Mutations in a nanobody designed against a peptidase C39 domain-containing protein

The target was a peptidase C39 domain-containing protein from a BD1-7 clade bacterium, possibly a single domain of it: MKFNENIAGVLSPTLKEMVLARGGLKSYITRAESLGVTHCDFSAIRKADYIEVRFVACGVAVPGHYCLVLGPQGRVVSKETVFPSA

The starting binder was a 122-residue nanobody (VHH): QVQLQESGGGSVQPGGSLTLSCAASGYPVSKLNTGWFRQAPGKENEGVAAIIASGGRITYADSVKGRFTISRDNAKDTVYLRMNSLKPEDTAIYYCASNIDDEDYEDDDFYWGQGTQVTVSS

A model of the two together, with the target as the first chain:
């Protein structure tokens, strides 16, 4: 899977690697790859008290998403997985 | 549930060394991505080092490269941070955090320890 990254200055290298290695994200990516997806948009946006991290499969009829909201000290405030489908 | 307990913090003089431990329970550390993070008063949380379960990849912040070493002992379910050549700017509460590196296991959280204080002052 190739990522179109829009995360500059929001995720530290340490946090980025731990996000990319999450089992839940791997499940989303595996489903996307089974549909022939080769690219995924990877964005992160810093808000006042949290970070929104979002993955969206490219070139599929229903892309779904994998979204994390990380609060103070990196705790997961919310997570949403909507798997892609053809 | 994954539970993490840090230990090994303390006070040292500049140039000193400390080793932090992160003991994990509730899931094998061989299947956890584990990182060390630190927070000084009035500053944002900073990622220090991480070790990824699959492939064993290690990452360091530029500020600690060459001075800090992360390692993992799967038999003891423990991750270590060996800190050498400590500086006053390394003063912080150090936290370990983990997430599950298993795509067959859906997990919605990062698990965090309580933190251990490291103080570097003359």
């Amino acid at each position: 899977m190739k990522f179109n990254e829009n995360i500059a200055g929001v995720l530290s290298p340490t946090l980025k690697e731990m996000v990319l290695a999450r089992g839940g994200l791997k499940s989303y990516i595996t489903r996307a790859e089974s549909l022939g997806v080769t690219h995924c948009d990877f964005s992160a946006i810093r808000k006042a008290d949290y970070i929104e991290v979002r993955f969206v499969a490219c070139g599929v009829a229903v892309p779904g998403h994998y979204c994390l909201v990380l609060g103070p000290q990196g705790r997961v405030v919310s997570k949403e997985t909507v798997f892609p489908s053809a | 549930q994954v539970q993490l307990q840090e230990s090994g913090g303390g006070s040292v003089q500049p140039g000193g060394s400390l080793t932090l431990s992160c003991a994990a329970s509730g899931y094998p550390v061989s299947k956890l991505n584990t990182g060390w993070f630190r927070q000084a008063p009035g500053k944002e949380n900073e990622g220090v080092a991480a070790i990824i379960a699959s492939g064993g990849r290690i990452t360091y912040a530029d500020s600690v490269k060459g001075r800090f070493t992360i390692s993992r002992d799967n038999a003891k379910d423990t991750v270590y941070l060996r800190m050498n050549s400590l500086k006053p700017e390394d003063t912080a509460i150090y936290y370990c955090a983990s997430n599950i590196d298993d795509e067959d296991y859906e997990d919605d959280d990062f698990y965090w320890g309580q933190g251990t204080q490291v103080t570097v002052s003359s």

Residues are numbered sequentially along each chain, not by an antibody scheme. All structures and outcomes come from computational prediction and may differ from real binding.

The site included the target's helical residues P13, T14, L15, E17, M18 and A21, loop residue R22, a helical stretch from G23 to T30, and strand residues such as R75, V76 and K79. Initially, the binder's CDR1 and CDR2 lay mainly against E17, M18 and A21, while CDR3 reached M18, R22, K26, V76 and K79. Its framework residues F37, Q39, E44 and W112 also made contact. Each variant was made from, and compared with, the best design so far, called the incumbent.

1. N33M and G35M, both in CDR1, scored below the starting design. M33 packed on the target's E17 and A21 but lacked the asparagine's hydrogen bond to the A21 backbone. M35 reached T14 and M18, where glycine had only grazed M18. Meanwhile the binder's F37 lost T14 and A50 lost M18, suggesting that the added bulk displaced existing packing.

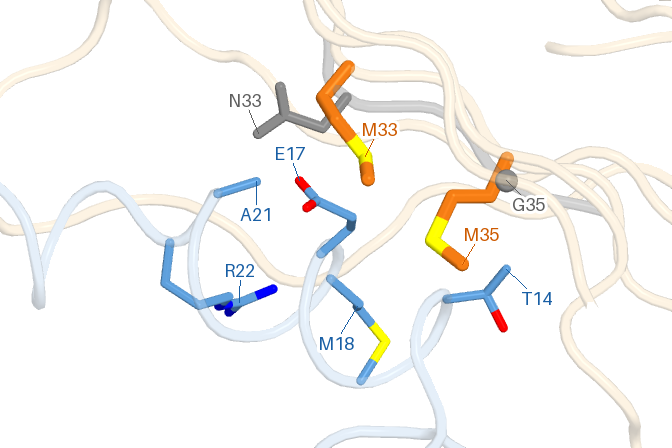
N33M and G35M near target T14, E17, M18, A21 and R22, with old side chains gray, new ones orange and target residues blue. These views use one predicted model apiece and draw its polar contacts as dashes; a bond that most other predictions lack is treated as absent in the text.

2. I52Q and R57S, in CDR2, gave a large predicted loss. I52 had packed on the target's E17 and A21, and R57 had formed a salt bridge with E17. The variant could not be placed reliably, leaving each mutation's role unclear.

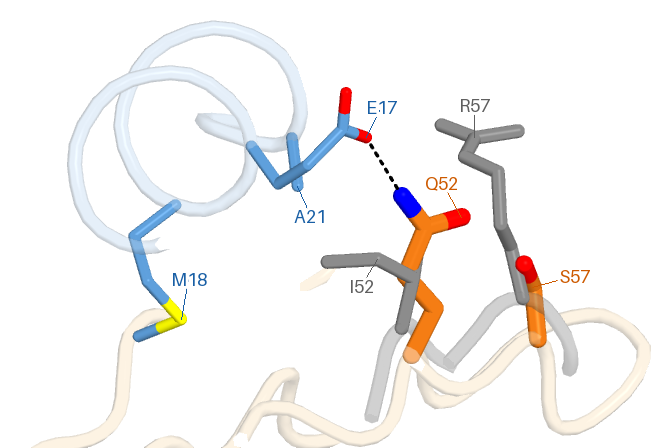
I52Q and R57S beside target E17, M18 and A21.

3. A50W and T59L, also in CDR2, were predicted to bind much worse. A50 had rested on the target's M18, and T59 on P13 and E17. No dependable binding arrangement emerged; tryptophan may have been too large for the space alanine occupied.

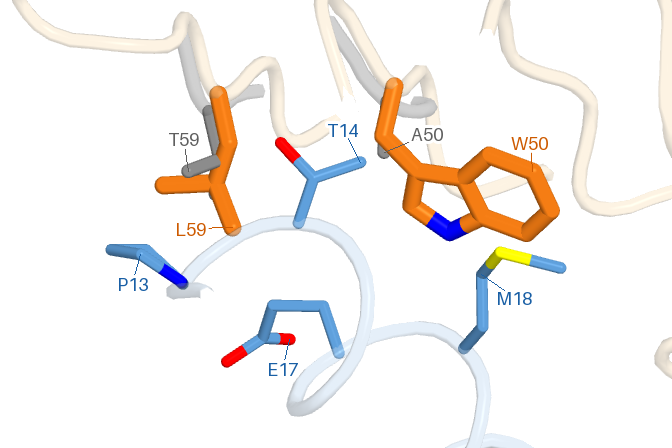
A50W and T59L with target P13, T14, E17 and M18.

4. I52T in CDR2 with D107S in CDR3 was less likely to bind, by the model. The smaller, more polar T52 kept the target's E17 but lost A21, and the binder's F37 lost M18. Position 107 had no stable contact before or after, so thinner nonpolar packing was a plausible cause in this background.

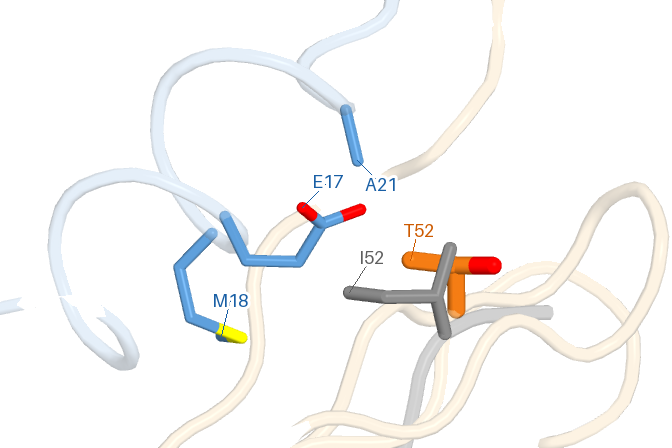
I52T near target E17, M18 and A21.

5. D101E and F110Y, in CDR3, scored below the incumbent. E101 preserved the salt bridge to the target's K26 and added packing against it. Y110 retained M18, R22 and V76 and hydrogen-bonded to the V19 backbone, but lost L15. A hydroxyl may have suited this largely nonpolar pocket poorly, although the mutations were not separated.

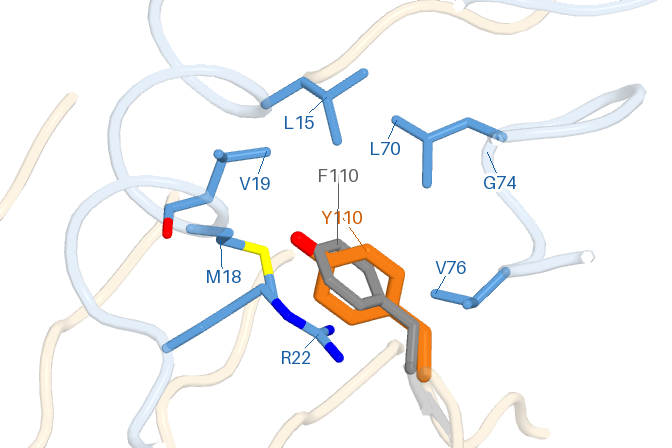
F110Y among target L15, M18, V19, R22, L70, G74 and V76.

6. A50L in CDR2 with A97F in CDR3 brought a large predicted loss. A50 had packed on the target's M18, and A97 had lightly brushed it. The new complex was too uncertain to interpret but, as in variant 3, crowding around M18 was possible.

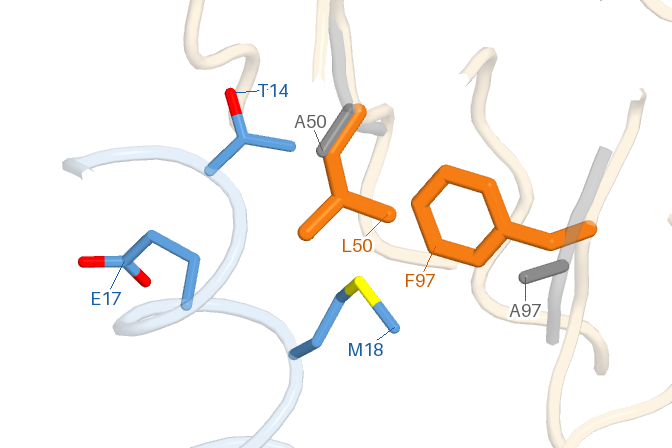
A50L and A97F near target T14, E17 and M18.

7. N33H in CDR1 with S98G in CDR3 scored far below the incumbent. N33 had packed on and hydrogen-bonded to the target's A21, while S98 had only marginal contact with M18. Without a credible modelled complex, a poorly fitting histidine could not be distinguished from a loop loosened by glycine.

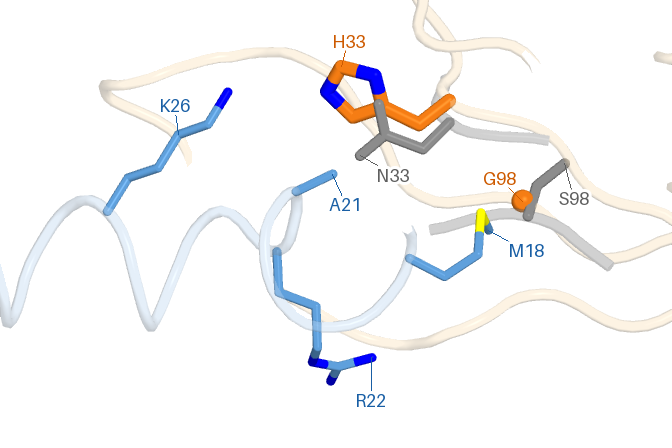
N33H and S98G with target M18, A21, R22 and K26.

8. G35P in CDR1 with E106D in CDR3 was much less likely to bind, by the model. The original residues had only skimmed the target's M18 and K79, respectively, so lost contacts explained little. The variant had no reliable placement; proline may have distorted the binder's backbone.

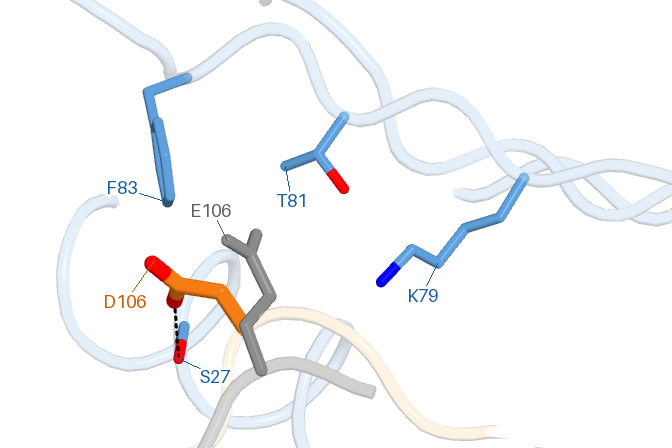
E106D near target S27, K79, T81 and F83.

9. N33I in CDR1 with R57S in CDR2 produced a large predicted gain. I33 exchanged the hydrogen bond to the target's A21 backbone for packing across E17, M18 and A21. S57 gave up the E17 salt bridge and made no steady contact. The binder's F37 gained L15, and N45 and A49 gained hydrogen bonds to Q73 and T14, while A50 lost M18, I52 lost A21 and S54 lost K26. A compact, branched hydrophobe plausibly suited this helix face, but N33I was not tested alone. The variant became the incumbent.

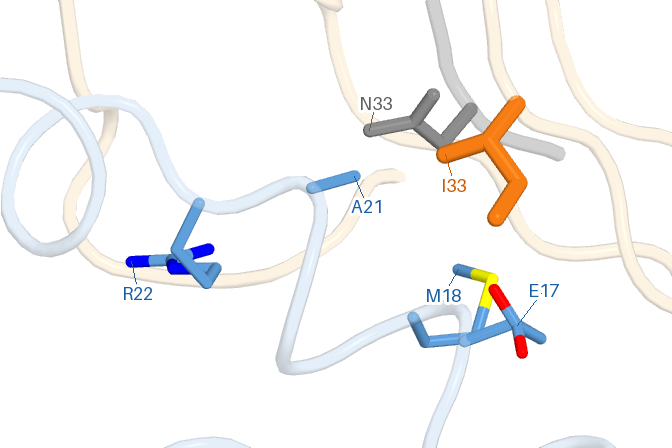
N33I against target E17, M18, A21 and R22.

10. T59A in CDR2 with Y105S in CDR3 was predicted to bind far worse. T59 had been at the edge of contact with the target's P13, T14 and E17, and Y105 with G23. The variant yielded no trustworthy complex, and these faint contacts did not explain the loss.

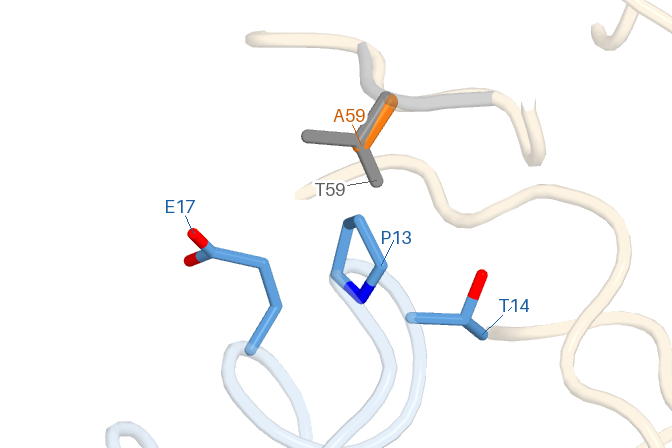
T59A near target P13, T14 and E17, with the variant laid onto the earlier design's pose.

11. I52T in CDR2 with N99D in CDR3 scored above the incumbent and replaced it. N99 had contacted the target's A21 and hydrogen-bonded to R22; D99 instead formed a salt bridge with R22. T52 largely withdrew from E17, and the binder's E103, E106 and D109 each lost a hydrogen bond. Because I52T had accompanied a loss in variant 4, the new charge pair was the likelier source of the gain, though the backgrounds differed.

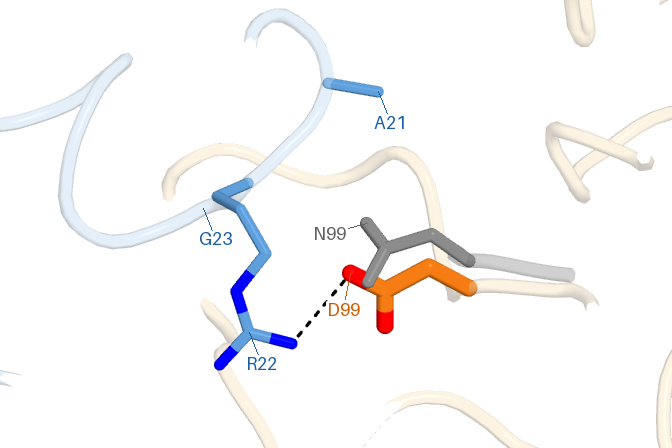
N99D beside target A21, R22 and G23.

12. D101E and D109P, in CDR3, scored far below the incumbent. E101 kept the salt bridge to the target's K26 and added packing on A21. D109 had packed on R75 and V76, with a salt bridge to R75 and a hydrogen bond to the V76 backbone; proline retained only a faint contact with V76. The binder's E106 also lost R22 and G23, despite new contacts elsewhere in the loop. Removing an acidic anchor and constraining the backbone probably contributed, although D101E had also appeared in the lower-scoring variant 5.

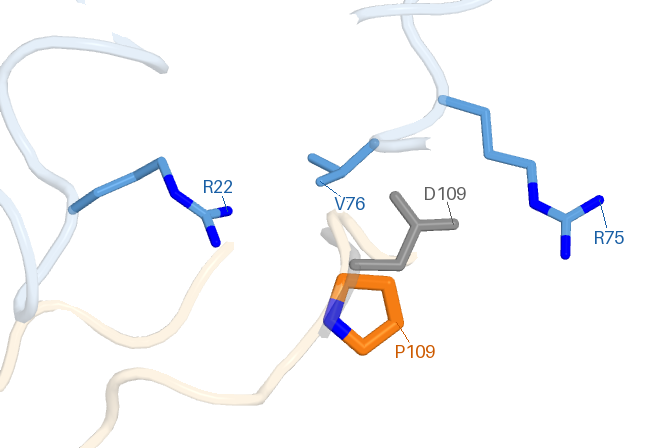
D109P near target R22, R75 and V76.

13. D101V and D107S, in CDR3, were predicted to bind better and were carried forward. V101 replaced the salt bridge to the target's K26 with packing, presumably on the lysine's hydrocarbon stem. Position 107 kept its backbone hydrogen bond to R22, while the binder's V48 lost one to T14. Removing charges from a very acidic loop may have eased internal repulsion, but the contacts did not settle the cause.

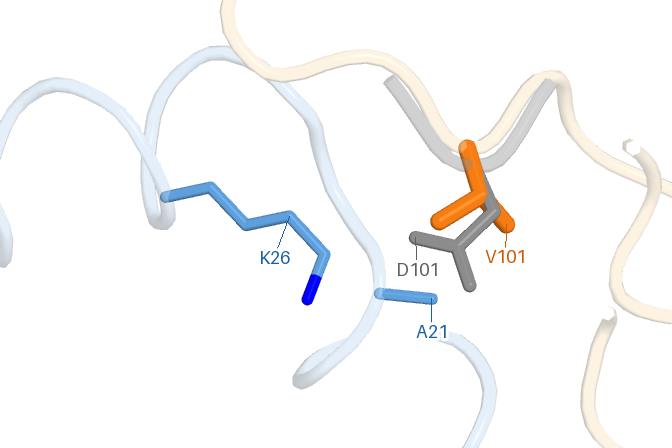
D101V beside target A21 and K26.

14. S107E and D108Y, in CDR3, gave a predicted loss. E107 retained the backbone hydrogen bond to the target's R22. Y108 packed on V76, V77 and K79 and hydrogen-bonded to R22 and V77, but lacked aspartate's salt bridge to K79. That lost charge pair, or the return of an acid at 107, may have outweighed the broader contact.

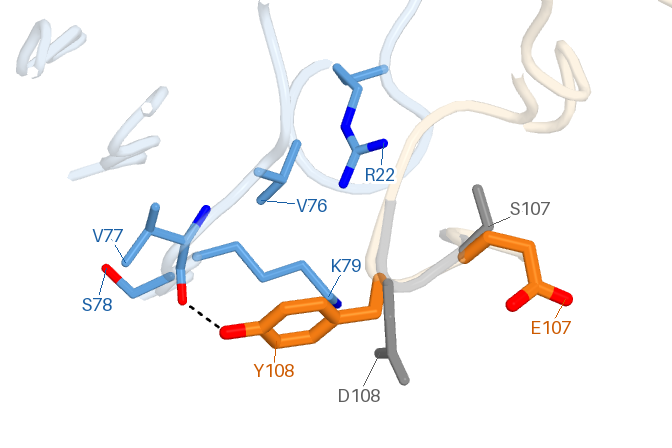
S107E and D108Y with target R22, V76, V77, S78 and K79.

15. I33V in CDR1 with T59S in CDR2 scored about level with the incumbent, which was retained. V33 kept the target's M18 and A21 but lost E17, and S59 still packed on P13. The binder's A50 gained T14 and E17, and V48 regained its T14 hydrogen bond, perhaps compensating for the shorter side chains.

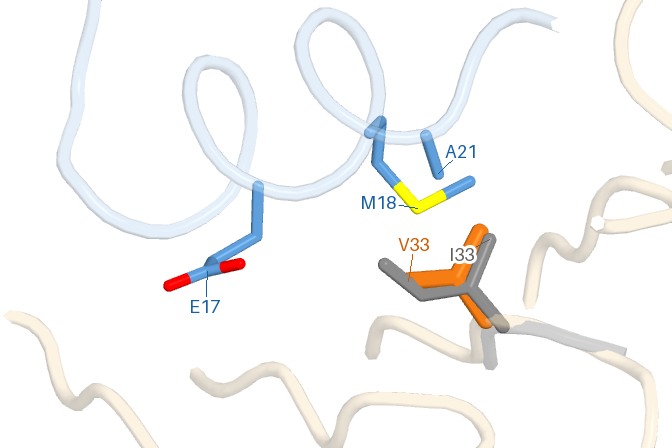
I33V against target E17, M18 and A21.

16. I33N in CDR1 with D99N in CDR3 was far less likely to bind, by the model. These reversions removed the isoleucine packed on the target's E17, M18 and A21 and the charge paired with R22, and no convincing complex was found. The result supported the importance of at least one of these positions.

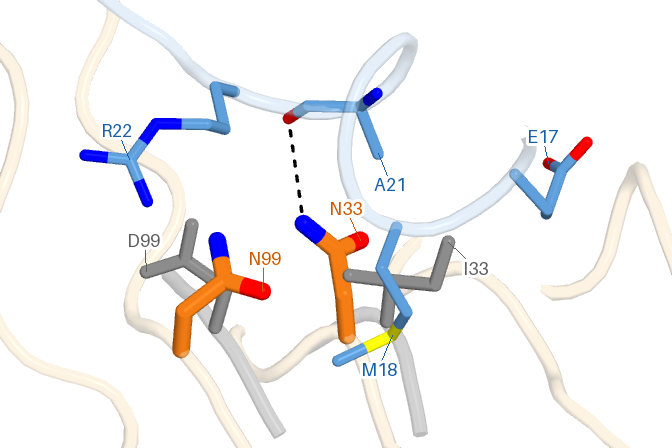
I33N and D99N near target E17, M18, A21 and R22.

The best design was variant 13, carrying N33I, I52T, R57S, N99D, D101V and D107S. It scored far above the start and had a confidently predicted interface: QVQLQESGGGSVQPGGSLTLSCAASGYPVSKLITGWFRQAPGKENEGVAAITASGGSITYADSVKGRFTISRDNAKDTVYLRMNSLKPEDTAIYYCASDIVDEDYESDDFYWGQGTQVTVSS

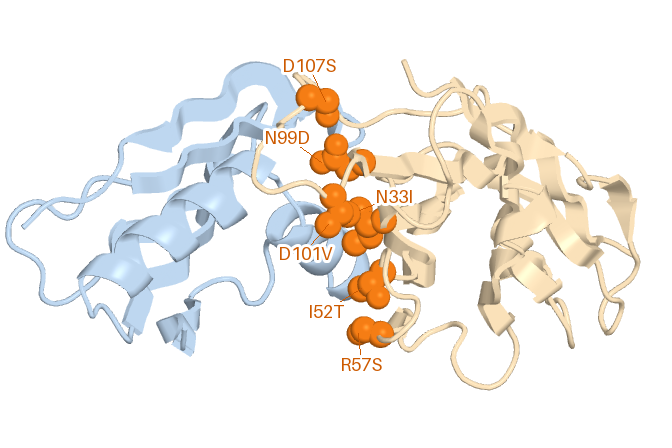
The final complex, with the target pale blue, the binder pale orange and side chains differing from the start shown as orange spheres.

Overall, the predictions favored nonpolar packing around the target's M18, bordered by acids facing its basic residues. On the binder, this meant isoleucine or valine at 33 against M18 and A21, with F37 and F110 also covering M18. In CDR3, D99 paired with the target's R22, E106 with R22 and K79, D108 with K79 and D109 with R75, while V101 and E103 packed on K26. The binder's framework residues Q39, N45 and W112 held the target's Q73, and E44 paired with R46, though none was varied. The salt bridges from binder positions 57 and 101 appeared dispensable.

The predictions disfavored variants with bulky residues at 35, 50 or 97, proline at 35 or 109, glutamate at 101, or tyrosine at 108 or 110. Since every variant combined two mutations, these preferences remained inferences.